# A nanobody against a Cytophaga methyltransferase

A tyrosine on one helix of the target, a SAM-dependent methyltransferase from Cytophaga, lay against three hydrophobic side chains of the starting nanobody. The surface around it mixed nonpolar patches with acidic residues.

Target sequence, possibly a single domain: MSSNTDPLGTAIIDYLNQTNDPIITVESNLTEPDEIPVRYLFRNKSEMPEKELFALSKAEGRILDVGAGAGAHARILQDENKLVVALDNSAKCCEAMKKQGIKHVVCEDFFTYSDNEKFDTIFLFMNGFGIAGTIDNLEPFLIKCKSLLKPNGKIIGESADIIYLFEEEDGSVNININGKYHGEILYQMSYRNELSGWFPWLYVSVDILTDIAEKAGLKQVDLYEGMDSDYVICLQNQG

Starting nanobody: QVQLQESGGGLVQPGGSLRLSCAASGTSFFIFNAGWYRQAPGKERELVASIILLGFTKYAESVEGRFTISRDNVKNTLYLQMNSLKPEDTAMYYCRDGSFDSWGQGTQVTVSS

Backbone model:
């Protein structure tokens, strides 16, 4: 049996082929397993939460959607006549986006992707700062984002602060002091008999993100704070 | 628009258990941010438990260790398992879909000695 490798992409393709009503299981090092119904990844604008509508409202110029997945956001942007490049490293996600008529799909790893034509907007939807994986990689990740931005271009991205998961009943905070930031999570996705393997995903507080962003030459110019420690931040390229 | 319907409330002795359910209709999404809130007479509505992101839970300190929030995305149902109930837990309990800021009509929980 091959060890496989892209349960999210397989589930997305199954959904498009109307094979079933796929559900992805997500495990983490901190939580009980949770489920993502794949139909959510195909949601339309009226089905999106306020934070995503805030993010979409900030779209300007030439747009890069990083980790575009099934293409829910890229599809909306394209339907509104925006110039969007949908980037994902999953061949199956990219196939799904092309089948849905998304015009500019790039199937590449973000860290190796380059484009001579820079972007006015880079989107990081659905906790997309998590692509950095670890706090130590956040600055290099932001520098990579900046290298793809025009002067005054913006990153519009989502994350959350999960510090409350480490609070004890007496009010103390039990943070791992082994050099790891508490927002560094390990996830594994599964679908049918495919496993992604464990991969890192970063959740980062606004304060830490803005401090590191300033070192990379990016300034916070807007912020939407959700009710559950989640947020969408706009970071502007300072040149 | 999401329509939410709670059930499972009732009268229970201190130390007892109840399981609340919240069924969603009009949309299928309890995916990211959902929760249970409660309001005792004369008090503000307060968070009891929530599930955010991909399975991260948050509990009010007064219920931690006794209550467990869960969801079943196939049935589109949010649950609250309430154990070791105390008179202080008496309240109207509401479910909420944080993505669309939708509330149920509530289910009464009464814990009387």
């Amino acid at each position: 049996m091959s060890s496989n490798t892209d349960p999210l992409g397989t589930a997305i393709i199954d959904y498009l082929n109307q094979t079933n009503d796929p559900i992805i299981t997500v495990e983490s090092n901190l939580t009980e397993p949770d489920e993502i119904p794949v139909r959510y990844l195909f949601r339309n604008k009226s089905e999106m939460p306020e934070k995503e509508l805030f993010a979409l409202s900030k779209a300007e110029g030439r747009i890069l959607d990083v980790g575009a997945g099934a293409g829910a956001h890229a599809r909306i942007l394209q339907d509104e006549n925006k110039l969007v490049v949908a980037l994902d490293n999953s061949a199956k996600c990219c196939e799904a986006m092309k089948k849905q008529g998304i015009k500019h799909v790039v199937c590449e790893d973000f860290f190796t992707y380059s484009d001579n034509e820079k972007f006015d907007t880079i989107f990081l939807f659905m906790n997309g700062f998590g692509i950095a994986g670890t706090i130590d990689n956040l600055e290099p990740f932001l520098i990579k984002c900046k290298s793809l931005l025009k002067p005054n271009g913006k990153i519009i991205g989502e994350s959350a602060d999960i510090i409350y998961l480490f609070e004890e009943e007496d009010g103390s905070v039990n943070i791992n002091i082994n050099g790891k930031y508490h927002g560094e999570i390990l996830y594994q996705m599964s679908y049918r008999n495919e496993l992604s393997g464990w991969f890192p995903w970063l959740y980062v507080s606004v304060d830490i993100l803005t401090d590191i962003a300033e070192k990379a030459g990016l300034k916070q110019v807007d912020l939407y704070e959700g009710m559950d420690s989640d947020y969408v931040i706009c970071l502007q390229n300072q040149g | 628009q999401v329509q939410l319907q709670e059930s499972g409330g009732g009268l229970v002795q201190p130390g007892g258990s109840l399981r609340l359910s919240c069924a969603a209709s009009g949309t299928s999404f309890f995916i990211f941010n959902a929760g249970w809130y409660r309001q005792a007479p004369g008090k503000e509505r307060e968070l009891v438990a929530s599930i955010i992101l991909l399975g991260f839970t948050k509990y009010a300190e007064s219920v931690e260790g006794r209550f467990t929030i869960s969801r079943d995305n196939v049935k589109n149902t949010l649950y609250l398992q309430m154990n070791s109930l105390k008179p202080e837990d008496t309240a109207m309990y509401y479910c909420r879909d944080g993505s669309f800021d939708s509330w149920g009509q509530g289910t009464q929980v009464t814990v009387s000695s």

That tyrosine was Tyr40, with each chain numbered sequentially rather than by an antibody scheme. All structures, and all gains or losses in binding, were computed rather than measured. Each mutant was built on the template, the best design up to that point, and compared with it.

## Across the three binding loops

For Ile31→Tyr with Ile52→Ala, predicted binding was much lower. In CDR1, Ile31 had rested on target Pro37 and Tyr40, while Ile52 in CDR2 had met target Tyr164 and Asp228. Alanine may have left a gap, but the mutant could not be placed reliably, and neither mutation was isolated.

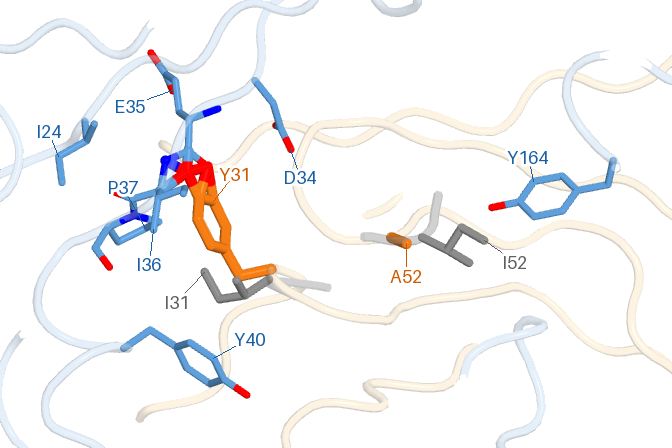
Ile31→Tyr and Ile52→Ala near target Pro37, Tyr40 and Tyr164, with old side chains gray, new ones orange and target residues blue. Throughout, dashed lines are the polar contacts of just the one model drawn; the text goes by what most predictions agree on, which may be fewer bonds.

Phe56→Asn and Phe100→Tyr came next, and modelled binding worsened. Phe56 in CDR2 had lain among target Thr31, Ile162, Leu165, Ile185 and Tyr187, and Phe100 in CDR3 against target Glu47 and Met48. No dependable pose emerged, although a small amide would be a poor match for the largely nonpolar patch around position 56.

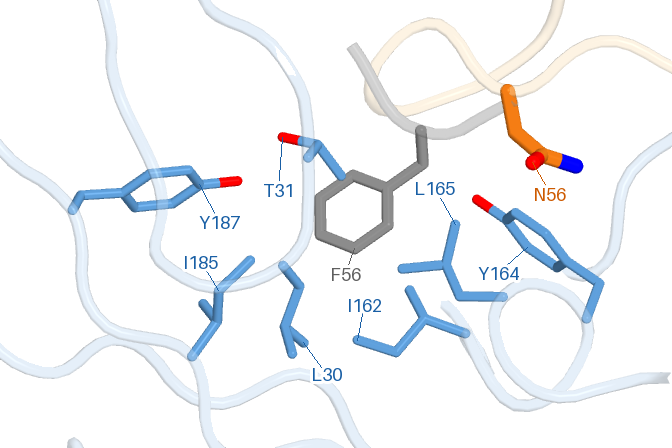
Phe56→Asn among target Thr31, Ile162, Leu165, Ile185 and Tyr187.

Applied to the template, Ser28→Arg with Ser99→Gly was predicted to disfavor binding strongly. Ser28 in CDR1 had held no lasting contact, and Ser99 in CDR3 only grazed target Pro49 and Glu50. These sparse contacts did not explain the loss, and the mutant's position was uncertain.

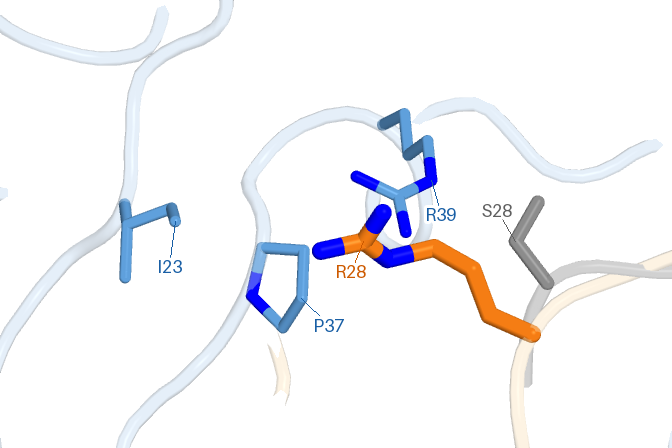
Ser28→Arg, laid onto the earlier pose, near target Ile23, Pro37 and Arg39.

For Phe32→Asn with Phe100→Met, computed binding was higher, and this mutant became the template. Position 32 in CDR1 left target Tyr40 and Met126 for Pro49, while position 100 left target Glu47 and Met48 for Met227. Framework Asn73 gained a hydrogen bond to target Asp34. Smaller side chains may have let the nanobody settle differently, though neither could be credited alone.

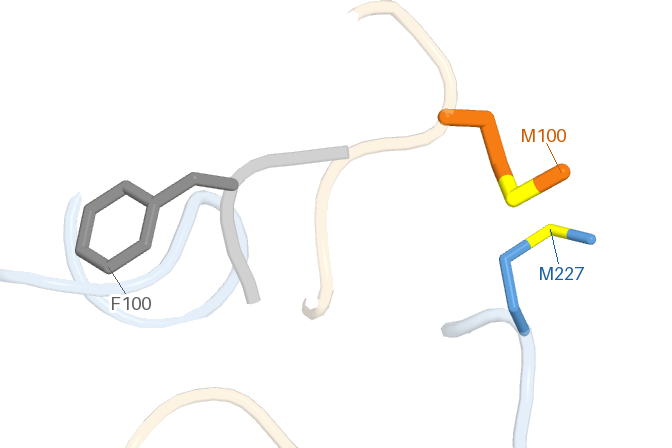
Phe100→Met beside target Met227, with the old binder laid onto the new pose.

## The target's Asp228 and nearby nonpolar surface

With Asn33→Lys and Arg96→Tyr, predicted binding worsened sharply. In the new template, Asn33 of CDR1 hydrogen-bonded to target Asp228 and Asp230, and Arg96 of CDR3 formed a salt bridge with Asp228. Lys33 took over that bridge but did not engage Asp230, and Tyr96 only brushed target Met227. A single charge pair apparently could not replace the wider network, and some CDR2 packing also disappeared.

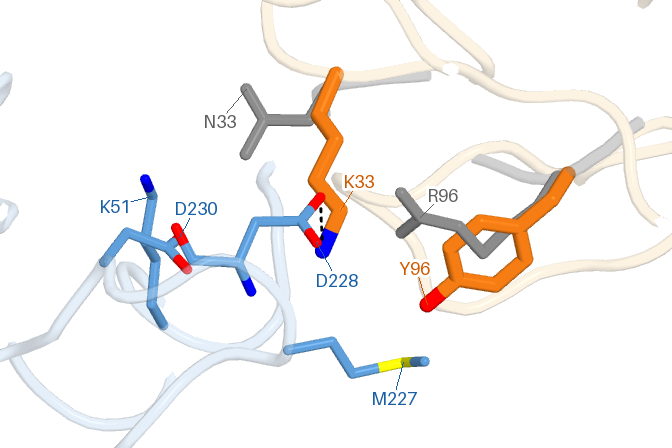
Asn33→Lys and Arg96→Tyr near target Met227, Asp228 and Asp230.

Introduced into CDR2, Phe56→Ser and Lys58→Glu disfavored binding in the model. Phe56 had covered target Leu30, Thr31, Ile162, Leu165, Ile185 and Tyr203, whereas serine reached only Tyr164. Glu58 lost the lysine's contact with that same tyrosine. Reduced nonpolar burial and an added negative charge facing an acidic target were both plausible causes.

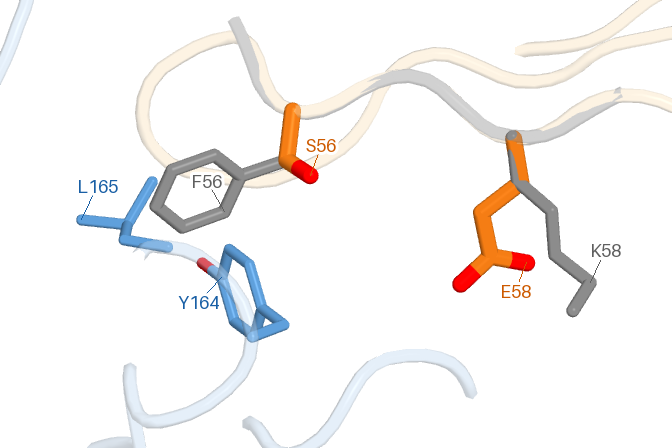
Phe56→Ser and Lys58→Glu near target Tyr164 and Leu165, with the old binder laid onto the new pose.

For Ser50→Lys with Ile52→Lys, predicted binding was about steady, and the template was kept. Lys50 turned a glancing contact with target Asp228 into a salt bridge, and Lys52 preserved the isoleucine's packing on target Tyr164 and Asp228. The pose shifted, however, and hydrogen bonds to target Asp230 and Asp34 were lost, perhaps cancelling the gain.

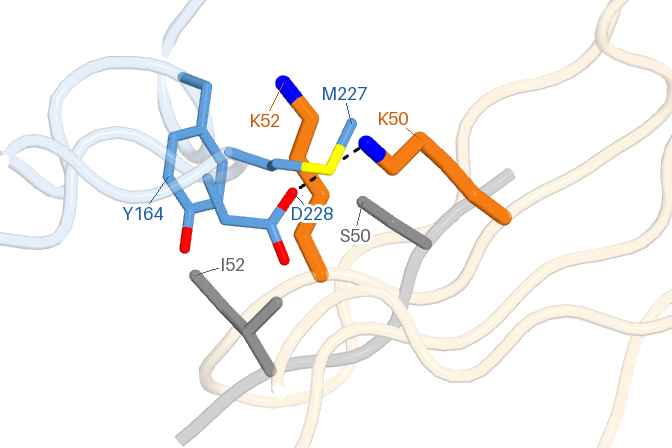
Ser50→Lys and Ile52→Lys near target Tyr164, Met227 and Asp228.

When Leu53→Ser was paired with Arg96→His, computed binding worsened greatly. Leu53 in CDR2 had leaned on target Tyr203, but serine found no regular partner. Histidine, shorter than arginine and usually neutral, touched target Met227 and gave up the bridge to Asp228. Both replacements of Arg96 thus accompanied large losses, although neither was tested alone.

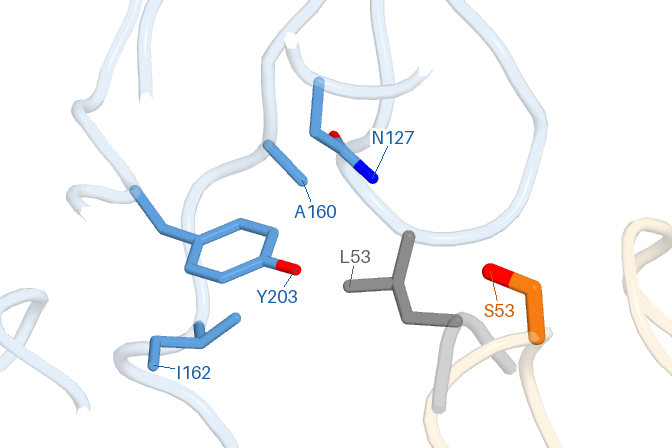
Leu53→Ser near target Asn127, Ala160, Ile162 and Tyr203.

## The target's Tyr40 and Met126, and the edge at Glu50

Applied together, Ile31→Leu and Leu53→Phe were predicted to favor binding, and both were carried forward. Leu31 kept the isoleucine's contacts with target Tyr40 and Arg43 but released Pro49. Position 53 exchanged target Tyr203 for Met126. Aromatic rings pack well against methionine, which offered a possible reason for the pair's gain.

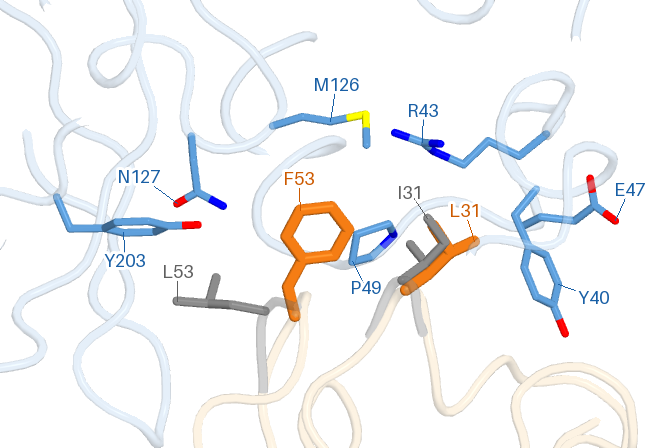
Ile31→Leu and Leu53→Phe near target Tyr40, Arg43, Pro49, Met126 and Tyr203.

For Ala34→Val with Met100→Trp, modelled binding was far lower. Position 34 in CDR1 made no lasting target contact with either side chain, and tryptophan lost even the light touch of Met100 on target Glu50. Leu31 came away from target Tyr40 and Arg43, and Asn32 from Pro49, suggesting that added bulk disturbed CDR1 indirectly.

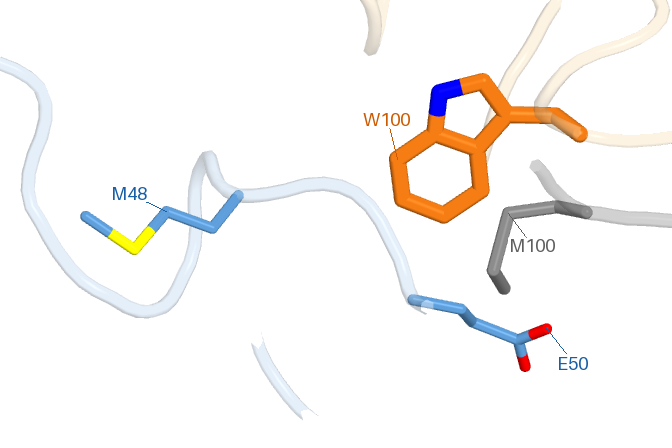
Met100→Trp near target Met48 and Glu50.

Leu31→Tyr was then combined with Met100→Trp, and predicted binding worsened markedly. Tyr31 left target Tyr40 and Arg43 for Pro49, Glu52 and Met126, hydrogen-bonding to Glu52. Trp100, like methionine, merely skimmed target Glu50. The shared tryptophan was a suspect in this mutant and the preceding one, both of which also lost the contact between position 31 and target Tyr40.

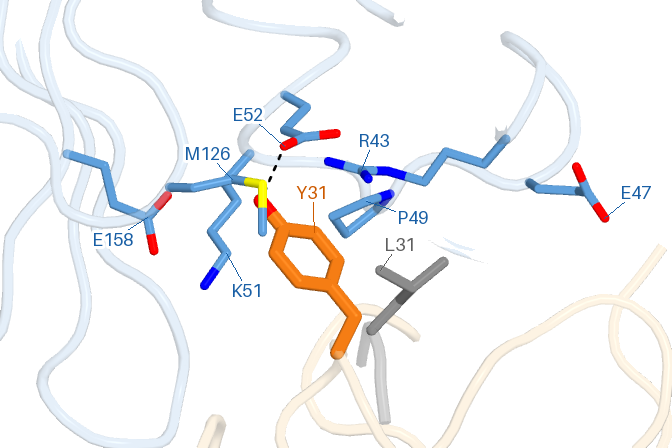
Leu31→Tyr near target Arg43, Pro49, Glu52 and Met126.

On the same template, Leu31→Tyr with Thr57→Asp disfavored computed binding. Here Tyr31 packed on target Tyr40, Met126 and Glu158, and hydrogen-bonded to Glu158 and to both the backbone and side chain of Asn127. Asp57 in CDR2 lost the threonine's faint contacts with target Tyr164 and Leu165, and the pose shifted. The extra negative charge may have outweighed the new bonds.

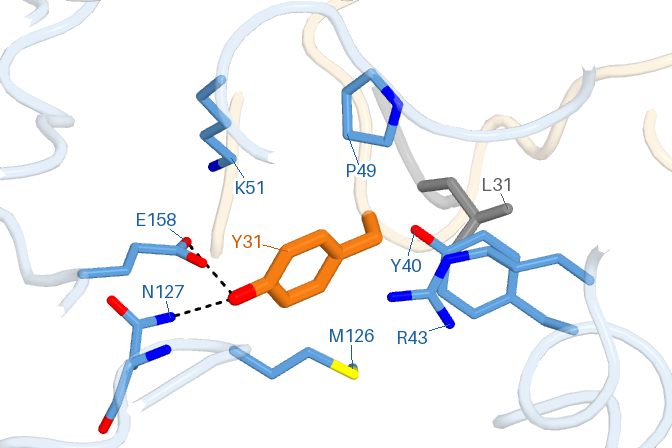
Leu31→Tyr among target Tyr40, Met126, Asn127 and Glu158.

For Leu31→Tyr with Gly55→Lys, predicted binding was higher, and this mutant became the template. Tyr31 made the same contacts as it had with Asp57, its ring suiting the nonpolar neighbors and its hydroxyl the polar ones. In CDR2, Gly55 had formed a backbone hydrogen bond to target Asp34, whereas Lys55 packed on Asp34 and bonded to the backbone of target Pro33. Binder Phe30 also gained contacts with target Glu35 and Pro37. Since Tyr31 had appeared in weaker-scoring mutants too, its value evidently depended on the accompanying residues.

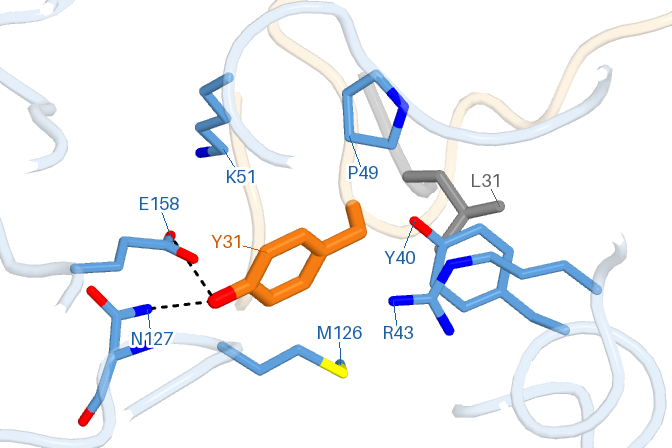
Leu31→Tyr near target Tyr40, Arg43, Met126, Asn127 and Glu158.

## The target's Val26, Asp34 and Tyr187

With Leu54→Phe and the reversion Lys55→Gly, modelled binding worsened steeply. Leu54 in CDR2 had packed on target Val26 and Tyr187, its backbone bonding to target Thr31 and Asp34. Phenylalanine added target Ile36 but lost the bond to Asp34, and glycine gave up the bond to target Pro33. The salt bridge from binder Lys58 to target Asp228 also vanished. Extra nonpolar contact seemingly did not repay these polar losses.

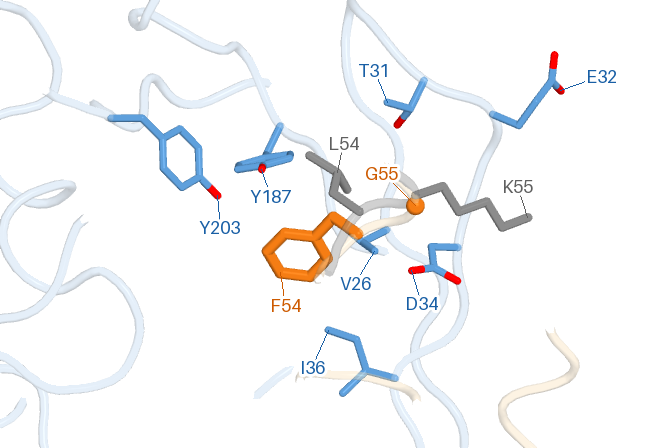
Leu54→Phe and Lys55→Gly near target Val26, Thr31, Asp34, Ile36 and Tyr187.

Applied to the template, Leu54→Val with Ser99→Met was predicted to disfavor binding heavily. Ser99 had by then come to rest on target Pro49, with a backbone-to-backbone hydrogen bond to Glu50. Valine might have been too short to span target Val26 and Tyr187, or methionine too large for position 99, but no trustworthy pose was available to decide.

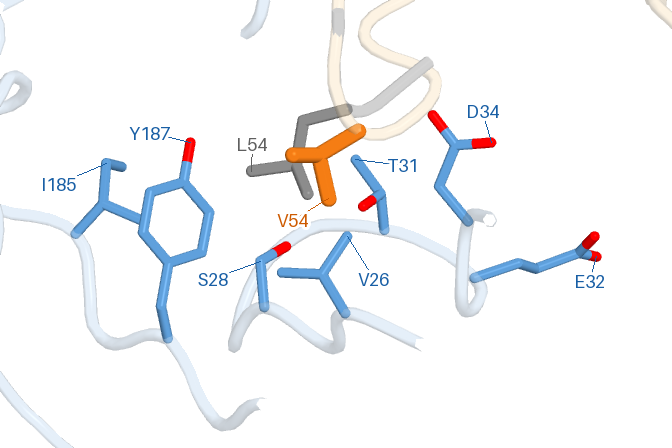
Leu54→Val near target Val26, Thr31, Asp34 and Tyr187.

## The whole interface

The best design carried Ile31→Tyr, Phe32→Asn, Leu53→Phe, Gly55→Lys and Phe100→Met. Its interface was modelled with confidence, and its predicted binding was far better than that of the starting nanobody.

Final nanobody: QVQLQESGGGLVQPGGSLRLSCAASGTSFFYNNAGWYRQAPGKERELVASIIFLKFTKYAESVEGRFTISRDNVKNTLYLQMNSLKPEDTAMYYCRDGSMDSWGQGTQVTVSS

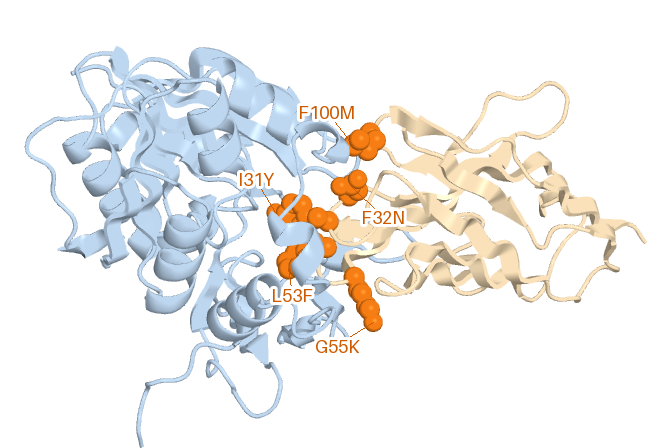
The final complex, with the target pale blue, the binder pale orange and the side chains that differ from the start as orange spheres.

Because mutations came in pairs, the preferences at single positions remained inferences. The predictions favored three hydrophobic anchors on the binder: Tyr31 against target Tyr40 and Met126, with its hydroxyl near Asn127 and Glu158; Leu54 against target Val26 and Tyr187; and Phe56 against target Ile162, Leu165 and Tyr203.

Around these anchors, they favored hydrogen-bonding or basic side chains facing the target's acids. Binder Asn33, Ser50 and Lys58 engaged target Asp228, with Asn33 also reaching Asp230, while binder Lys55, Arg71 and Asn73 gathered at target Asp34. Keeping Arg96 and Ser99 was also favored.

The features to avoid, by the same predictions, were small polar residues at binder positions 53 and 56, acids at 57 and 58, tryptophan at 100, and either a larger or a smaller side chain in place of Leu54.